Interface mutations in a minibinder against a Hyphomicrobiales toxin

The target was a toxin from Hyphomicrobiales, or possibly one domain of it: MALRLTRQAEQDLDDIYVDSAGQFGLRQAAHYGDSLDACLNLLATHPFMARERTELTGSVRVHAHGSHLVVYEIERGDVVVLRVLHQRCDWEGMI

The starting design was a minibinder of 63 residues: RRYELSARDAAQRRRFRRLLRRLLSKGLITREEKEEMLPEFPKNGSPSWKDFRRFLKRKSRRD

Modelled complex:
């Protein structure tokens, strides 16, 4: 099962890294990025681990990692990461 | 080295160049560090977020 990221998800990851680097320095931002990358790979191997959110549009699933939510769908056997959003933002309006 | 990149590879290279510019503008990396990062990426593919983080880990360690 392949892992794909939308352009918006890629931008979300870039924003997270820059914000983390500014707040905590490059080293801590890199460590969090490593943990997030491991999380995405875990989702690619276990795509159904998060439940489908029927209250949201489509076949969207949401998995928490640290202070962020990984919003993804399963498309033709692939995990497609749609967004990676901070838990404290209005993330439901951004999907 | 191939001179012609796929549209996706070109987009990924532009993405990471913008990311480096953002870090430079915030003072989180130096101009020299930014210029060193691009040659470290694979010539026949797009840079990955993992490659980017690996390079910065090497440069951010305290003396």
């Amino acid at each position: 099962m392949a892992l794909r990221l939308t352009r918006q998800a890629e931008q979300d990851l870039d924003d997270i890294y820059v914000d983390s680097a500014g707040q905590f320095g490059l080293r801590q931002a890199a460590h969090y990025g490593d943990s997030l990358d491991a999380c995405l790979n875990l989702l690619a191997t276990h795509p159904f681990m998060a439940r489908e959110r029927t209250e949201l549009t489509g076949s969207v699933r949401v998995h928490a990692h640290g202070s962020h939510l990984v919003v993804y769908e399963i498309e033709r056997g692939d995990v497609v990461v749609l967004r990676v959003l901070h838990q404290r933002c209005d993330w439901e309006g951004m999907i | 080295r191939r001179y012609e990149l796929s549209a996706r590879d070109a987009a990924q290279r532009r993405r990471f160049r913008r990311l480096l510019r953002r870090l430079l503008s915030k003072g989180l990396i130096t101009r020299e560090e930014k210029e060193e990062m691009l040659p470290e990426f694979p010539k026949n593919g797009s840079p990955s977020w993992k490659d980017f983080r690996r390079f910065l880990k090497r440069k951010s360690r305290r003396d």

The site lay on a helical surface of the target. Tyr17, Val18, Ala21, Gly22, Leu26 and Ala30 formed a largely nonpolar patch, bordered by two acidic groups: Glu10, Asp14 and Asp15, and Asp34 and Asp37. The binder approached mainly through its first and third helices. All structures and changes in binding described here were computed predictions, not experimental observations.

(1) The first candidate had valine in place of Leu56, a residue of the binder's third helix that rested against the target's Tyr17. With this mutation, the modelled complex seemed far more tightly bound, and the candidate became the current lead. Val56 lay against the target's Leu26 instead, as now did binder Leu23, while binder Arg53 gained a hydrogen bond to the backbone of target Gly33. The shorter side chain may have let the helices settle more snugly, outweighing a lost salt bridge between binder Lys57 and target Asp34.

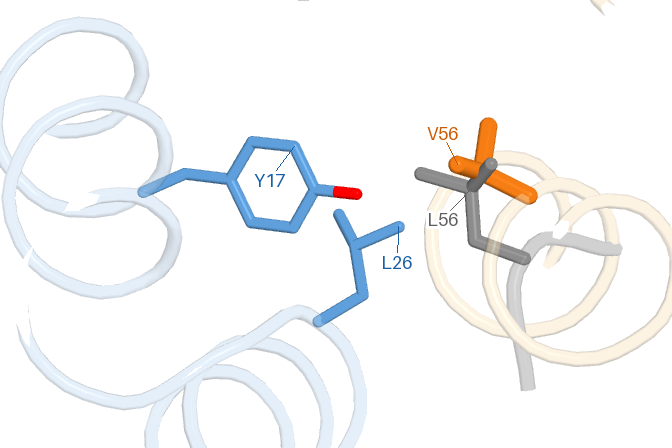
Valine (orange) in place of Leu56 (gray), with the target's Tyr17 and Leu26 (blue). Throughout, dashed lines are the polar contacts of just the one model drawn; the text counts only contacts that most of the models share.

(2) Methionine was tried in place of Val56, which touched the target's Leu26. This mutation was expected to weaken the complex greatly, and valine stayed. Met56 still reached Leu26, and the salt bridge from binder Lys57 returned, but binder Arg53 came away from target Tyr17. Since leucine and methionine both fared much worse than valine, the position probably suited a compact side chain.

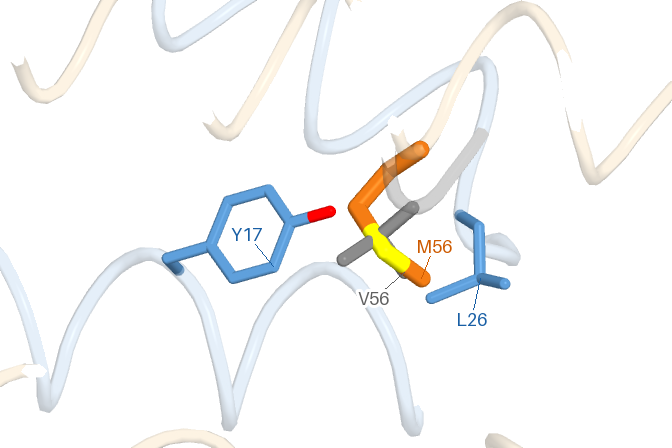
Methionine in place of Val56, with the target's Tyr17 and Leu26.

(3) This candidate carried aspartate in place of Arg14 in the first helix and alanine in place of Asp51 in the third. Neither original residue had a steady contact with the target. Under this variant, interaction was predicted to be strongly disfavoured, and both mutations were dropped. The new residues made no steady contact either, yet the interface shifted, with binder Leu23 leaving the target's Tyr17 and Leu26 for Val18. The effect was presumably indirect and could not be assigned to either mutation.

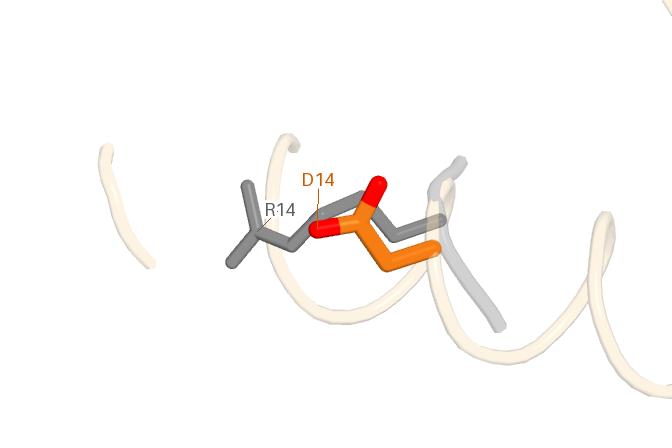
Aspartate in place of the binder's Arg14, with no target residue near enough to be drawn.

(4) Alanine in place of Leu23 was combined with arginine in place of Phe52. Leu23, in the first helix, had touched the target's Tyr17 and Leu26, and Phe52, in the third, had also met Tyr17. With these mutations, the computed complex seemed far more loosely bound, and the current lead stood. The binder could not be placed reliably on the target. Shrinking one hydrophobic side chain and making another charged probably spoiled the fit around Tyr17, although the two effects were not separated.

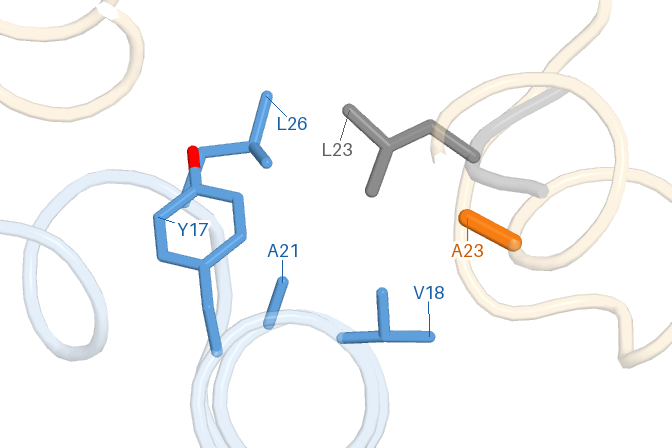
Alanine in place of Leu23, with the target's Tyr17, Val18, Ala21 and Leu26.

(5) The next candidate had arginine in place of Ala11, a first-helix residue without steady target contact, and leucine in place of Lys57, which lay in the third helix against the target's Arg27 and Ala30. The pair was expected to strengthen the complex, and both were carried into the current lead. Arg11 formed a salt bridge with target Glu10, though it also lay against the similarly charged Arg7. Leu57 touched target Leu26 and Arg27. The gain could have come from the added ion pair, from replacing a positive charge beside Arg27 with nonpolar surface, or from both.

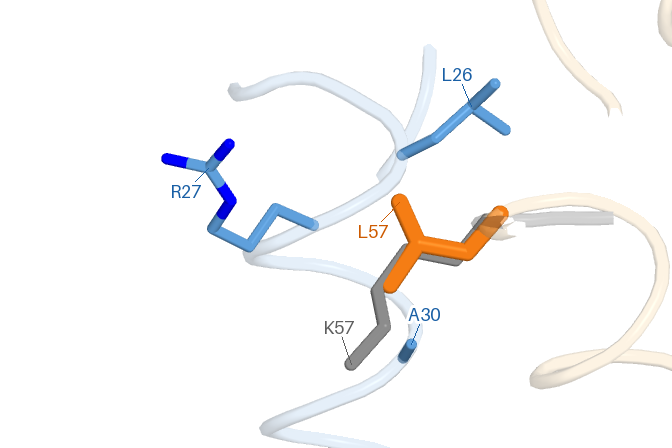
Leucine in place of Lys57, with the target's Leu26, Arg27 and Ala30.

(6) Glutamine was introduced in place of Leu23, which contacted the target's Tyr17 and Leu26. Under this variant, interaction was predicted to be heavily disfavoured, so leucine was retained. No dependable bound arrangement emerged. Glutamine is close to leucine in size, which suggested that its polar amide was poorly tolerated against this hydrophobic patch.

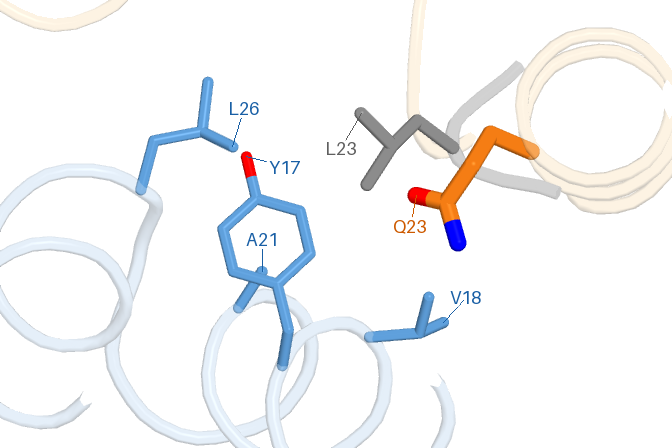
Glutamine in place of Leu23, laid onto the earlier design's pose, with the target's Tyr17, Val18, Ala21 and Leu26.

(7) Lysine was tried in place of Arg22, a first-helix residue that paired with the target's Asp15 and leaned on Val18. With lysine, the modelled complex seemed more loosely bound, and the mutation was set aside. Lys22 kept both the salt bridge and the contact with Val18, so the contacts did not explain the decline.

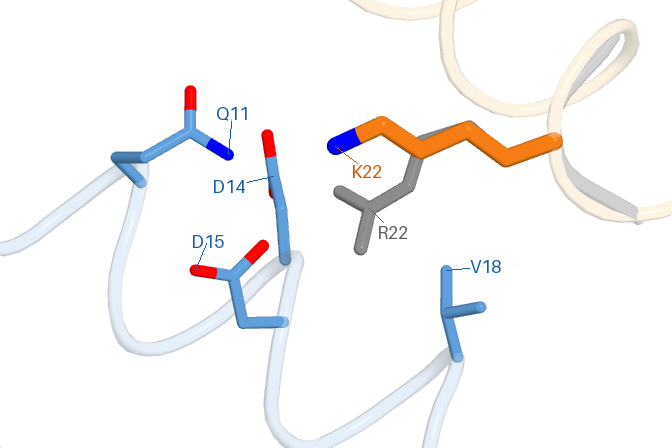
Lysine in place of Arg22, with the target's Gln11, Asp14, Asp15 and Val18.

(8) This candidate had lysine in place of Arg15, which extended from the first helix along the target's Glu10 and Asp14, forming a salt bridge with the latter. The mutation was expected to weaken the complex and was not kept. Lys15 preserved the salt bridge but no longer touched Glu10, and binder Gln12 lost its hydrogen bond to that residue. Arginine's broader guanidinium group may have been better able to span both acids.

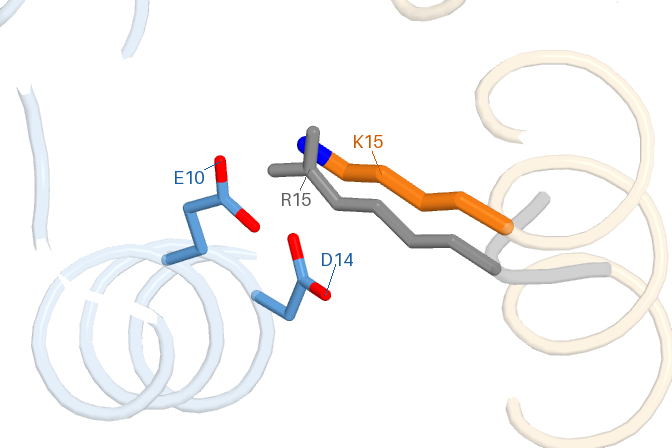
Lysine in place of Arg15, with the target's Glu10 and Asp14.

(9) Lysine in place of Arg22 was next paired with methionine in place of Leu28. Arg22 had engaged the target's Asp15 and Val18, while Leu28, in a loop, had covered Ala21 and Gly22. Under this variant, interaction was computed to be disfavoured, and the current lead was unchanged. Lys22 kept the same partners, and Met28 extended its contacts to the target's Gly25 and Leu26. As lysine alone had already fared worse, the wider loop contact apparently offered no rescue, though its own effect remained unknown.

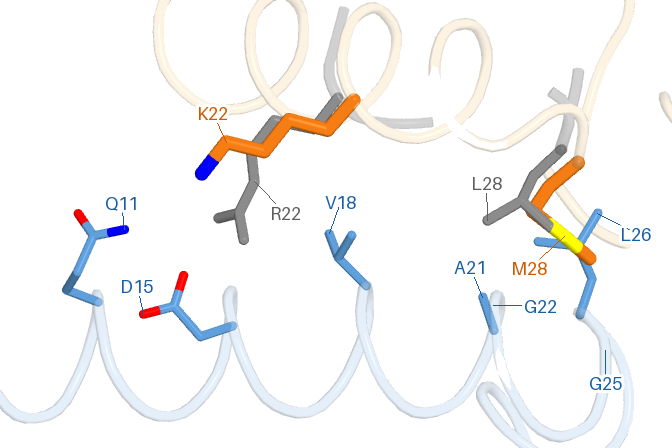
Methionine in place of Leu28 and lysine in place of Arg22, with target residues including Asp15, Val18, Ala21, Gly22, Gly25 and Leu26.

(10) Serine was introduced in place of Arg15, the partner of the target's Glu10 and Asp14. With serine, the predicted complex seemed far more loosely bound, and arginine remained. The binder's position on the target became uncertain. Serine has neither the charge nor the reach that lysine had preserved, which plausibly accounted for the larger loss.

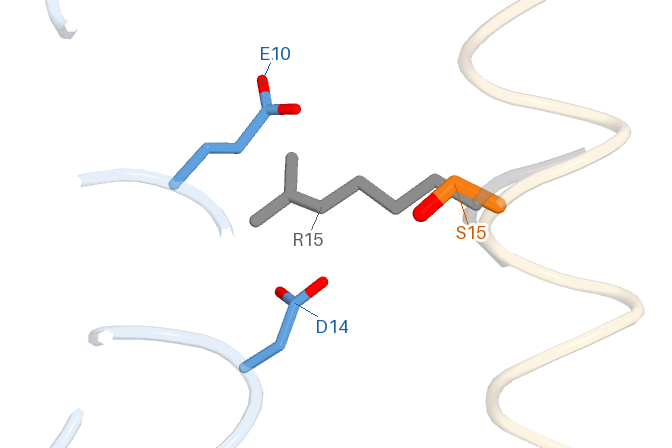
Serine in place of Arg15, laid onto the earlier design's pose, with the target's Glu10 and Asp14.

(11) This candidate carried aspartate in place of Leu57, which lay against the target's Leu26 and Arg27. The mutation was expected to weaken the complex severely and was discarded. Asp57 only grazed target His31, and binder Arg53 lost its hold on target Tyr17 and Gly33, although some nonpolar contacts formed elsewhere. A carboxylate was probably ill suited to the surface of Leu26, and may also have been repelled by the target's nearby Asp34.

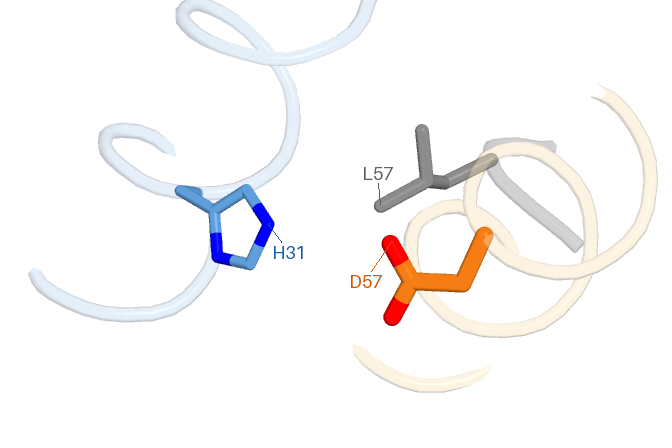
Aspartate in place of Leu57, with the earlier binder laid onto the new pose and the target's His31 drawn.

(12) Isoleucine was tried in place of Arg22, which met the target's Asp15 and Val18. Under this variant, interaction was predicted to be essentially unaffected, and the current lead kept arginine. Ile22 touched Val18 but formed no salt bridge, and some packing was lost elsewhere, including that of binder Phe52 on target Tyr17. The ion pair thus appeared dispensable, since lysine had kept it and fared worse. Hydrophobic contact with Val18 may have compensated here.

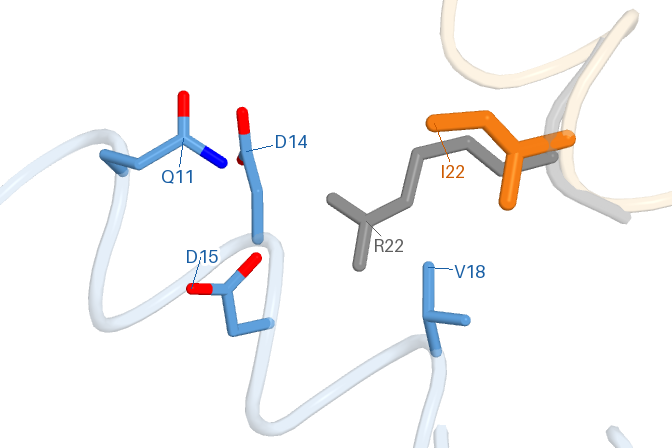
Isoleucine in place of Arg22, with the target's Gln11, Asp14, Asp15 and Val18.

(13) Alanine was introduced in place of Gln12, a first-helix residue hydrogen bonded to the target's Glu10. With alanine, the modelled complex seemed more loosely bound, so glutamine was retained. Ala12 made no lasting contact with the target, and the missing hydrogen bond was the likeliest cause.

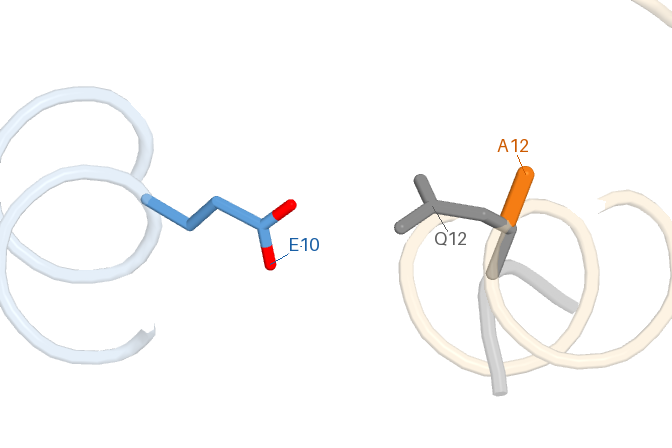
Alanine in place of Gln12, with the target's Glu10.

(14) This candidate had glycine in place of Trp49, which rested on the target's Tyr17 from the third helix. The mutation was expected to strengthen the complex, and the candidate became the current lead. Gly49 had no steady target contact and none was gained elsewhere, so the contacts left the result unexplained. The bulky indole may have crowded this edge of the interface.

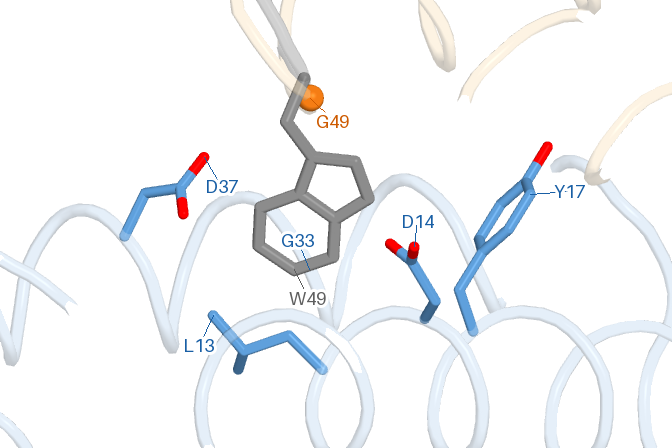
Glycine in place of Trp49, with the target's Leu13, Asp14, Tyr17, Gly33 and Asp37.

(15) Leucine was tried in place of Phe52, another neighbour of the target's Tyr17. Under this variant, interaction was predicted to be disfavoured, and phenylalanine stayed. Leu52 did not reliably touch the target. Binder Leu19 gained contact with Tyr17, but binder Leu23 and Leu57 parted from target Leu26 and Ala30, respectively. The aromatic ring probably supplied a reach and shape that leucine lacked.

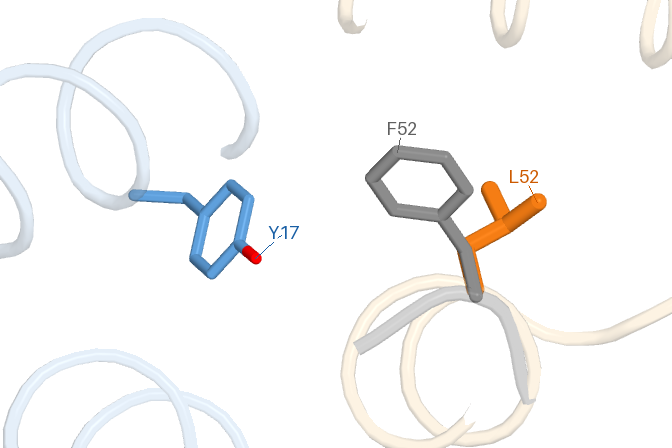
Leucine in place of Phe52, with the target's Tyr17.

(16) Glutamate was introduced in place of Lys43, a loop residue with no steady target contact. With this mutation, the computed complex seemed about as tightly bound, and the current lead was kept. Glu43 likewise stayed clear of the target, which probably explained why reversing the charge mattered so little.

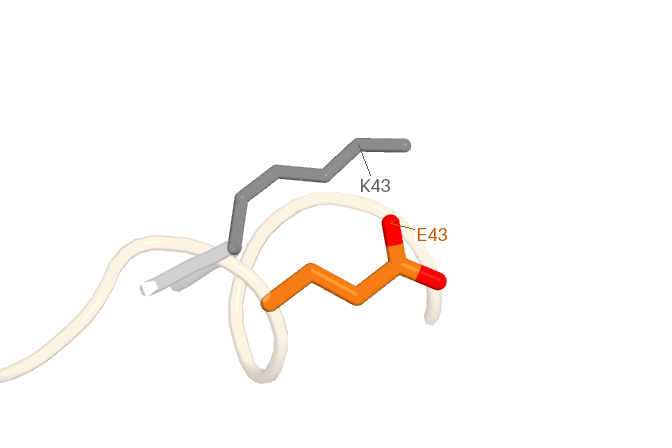
Glutamate in place of Lys43, with no target residue near enough to be drawn.

The best design overall was candidate 14, with arginine in place of Ala11, glycine in place of Trp49, valine in place of Leu56 and leucine in place of Lys57. It was predicted to bind far better than the starting design, and its interface was modelled with confidence.

Its sequence was: RRYELSARDARQRRRFRRLLRRLLSKGLITREEKEEMLPEFPKNGSPSGKDFRRFVLRKSRRD

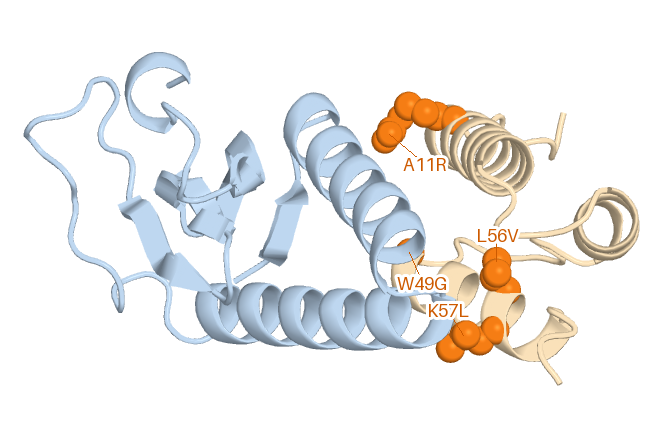
The whole final complex, with the target in pale blue, the binder in pale orange and the side chains that differ from the start as orange spheres.

Taken together, the predictions favoured a binder that covered the target's Tyr17 and Leu26 with well-fitted hydrophobic side chains: leucine at binder position 23, phenylalanine at 52 and a compact valine at 56. Leucine at 57 extended this surface, though its benefit was seen only together with arginine at 11. More bulk was not always useful, since glycine was preferred to tryptophan at 49.

Around this core, the predictions favoured polar partners for the target's acids, notably arginine at 15 for Glu10 and Asp14, and glutamine at 12 for Glu10. Binder Arg53 paired with target Asp34 and Asp37 but was never varied, and position 22 accepted arginine or isoleucine against target Val18. The predictions argued against polar or charged residues in the hydrophobic core, such as glutamine at 23 or aspartate at 57, as well as longer side chains at 56, shorter ones at 12, 15 or 52, and lysine as a substitute for arginine at 15 or 22.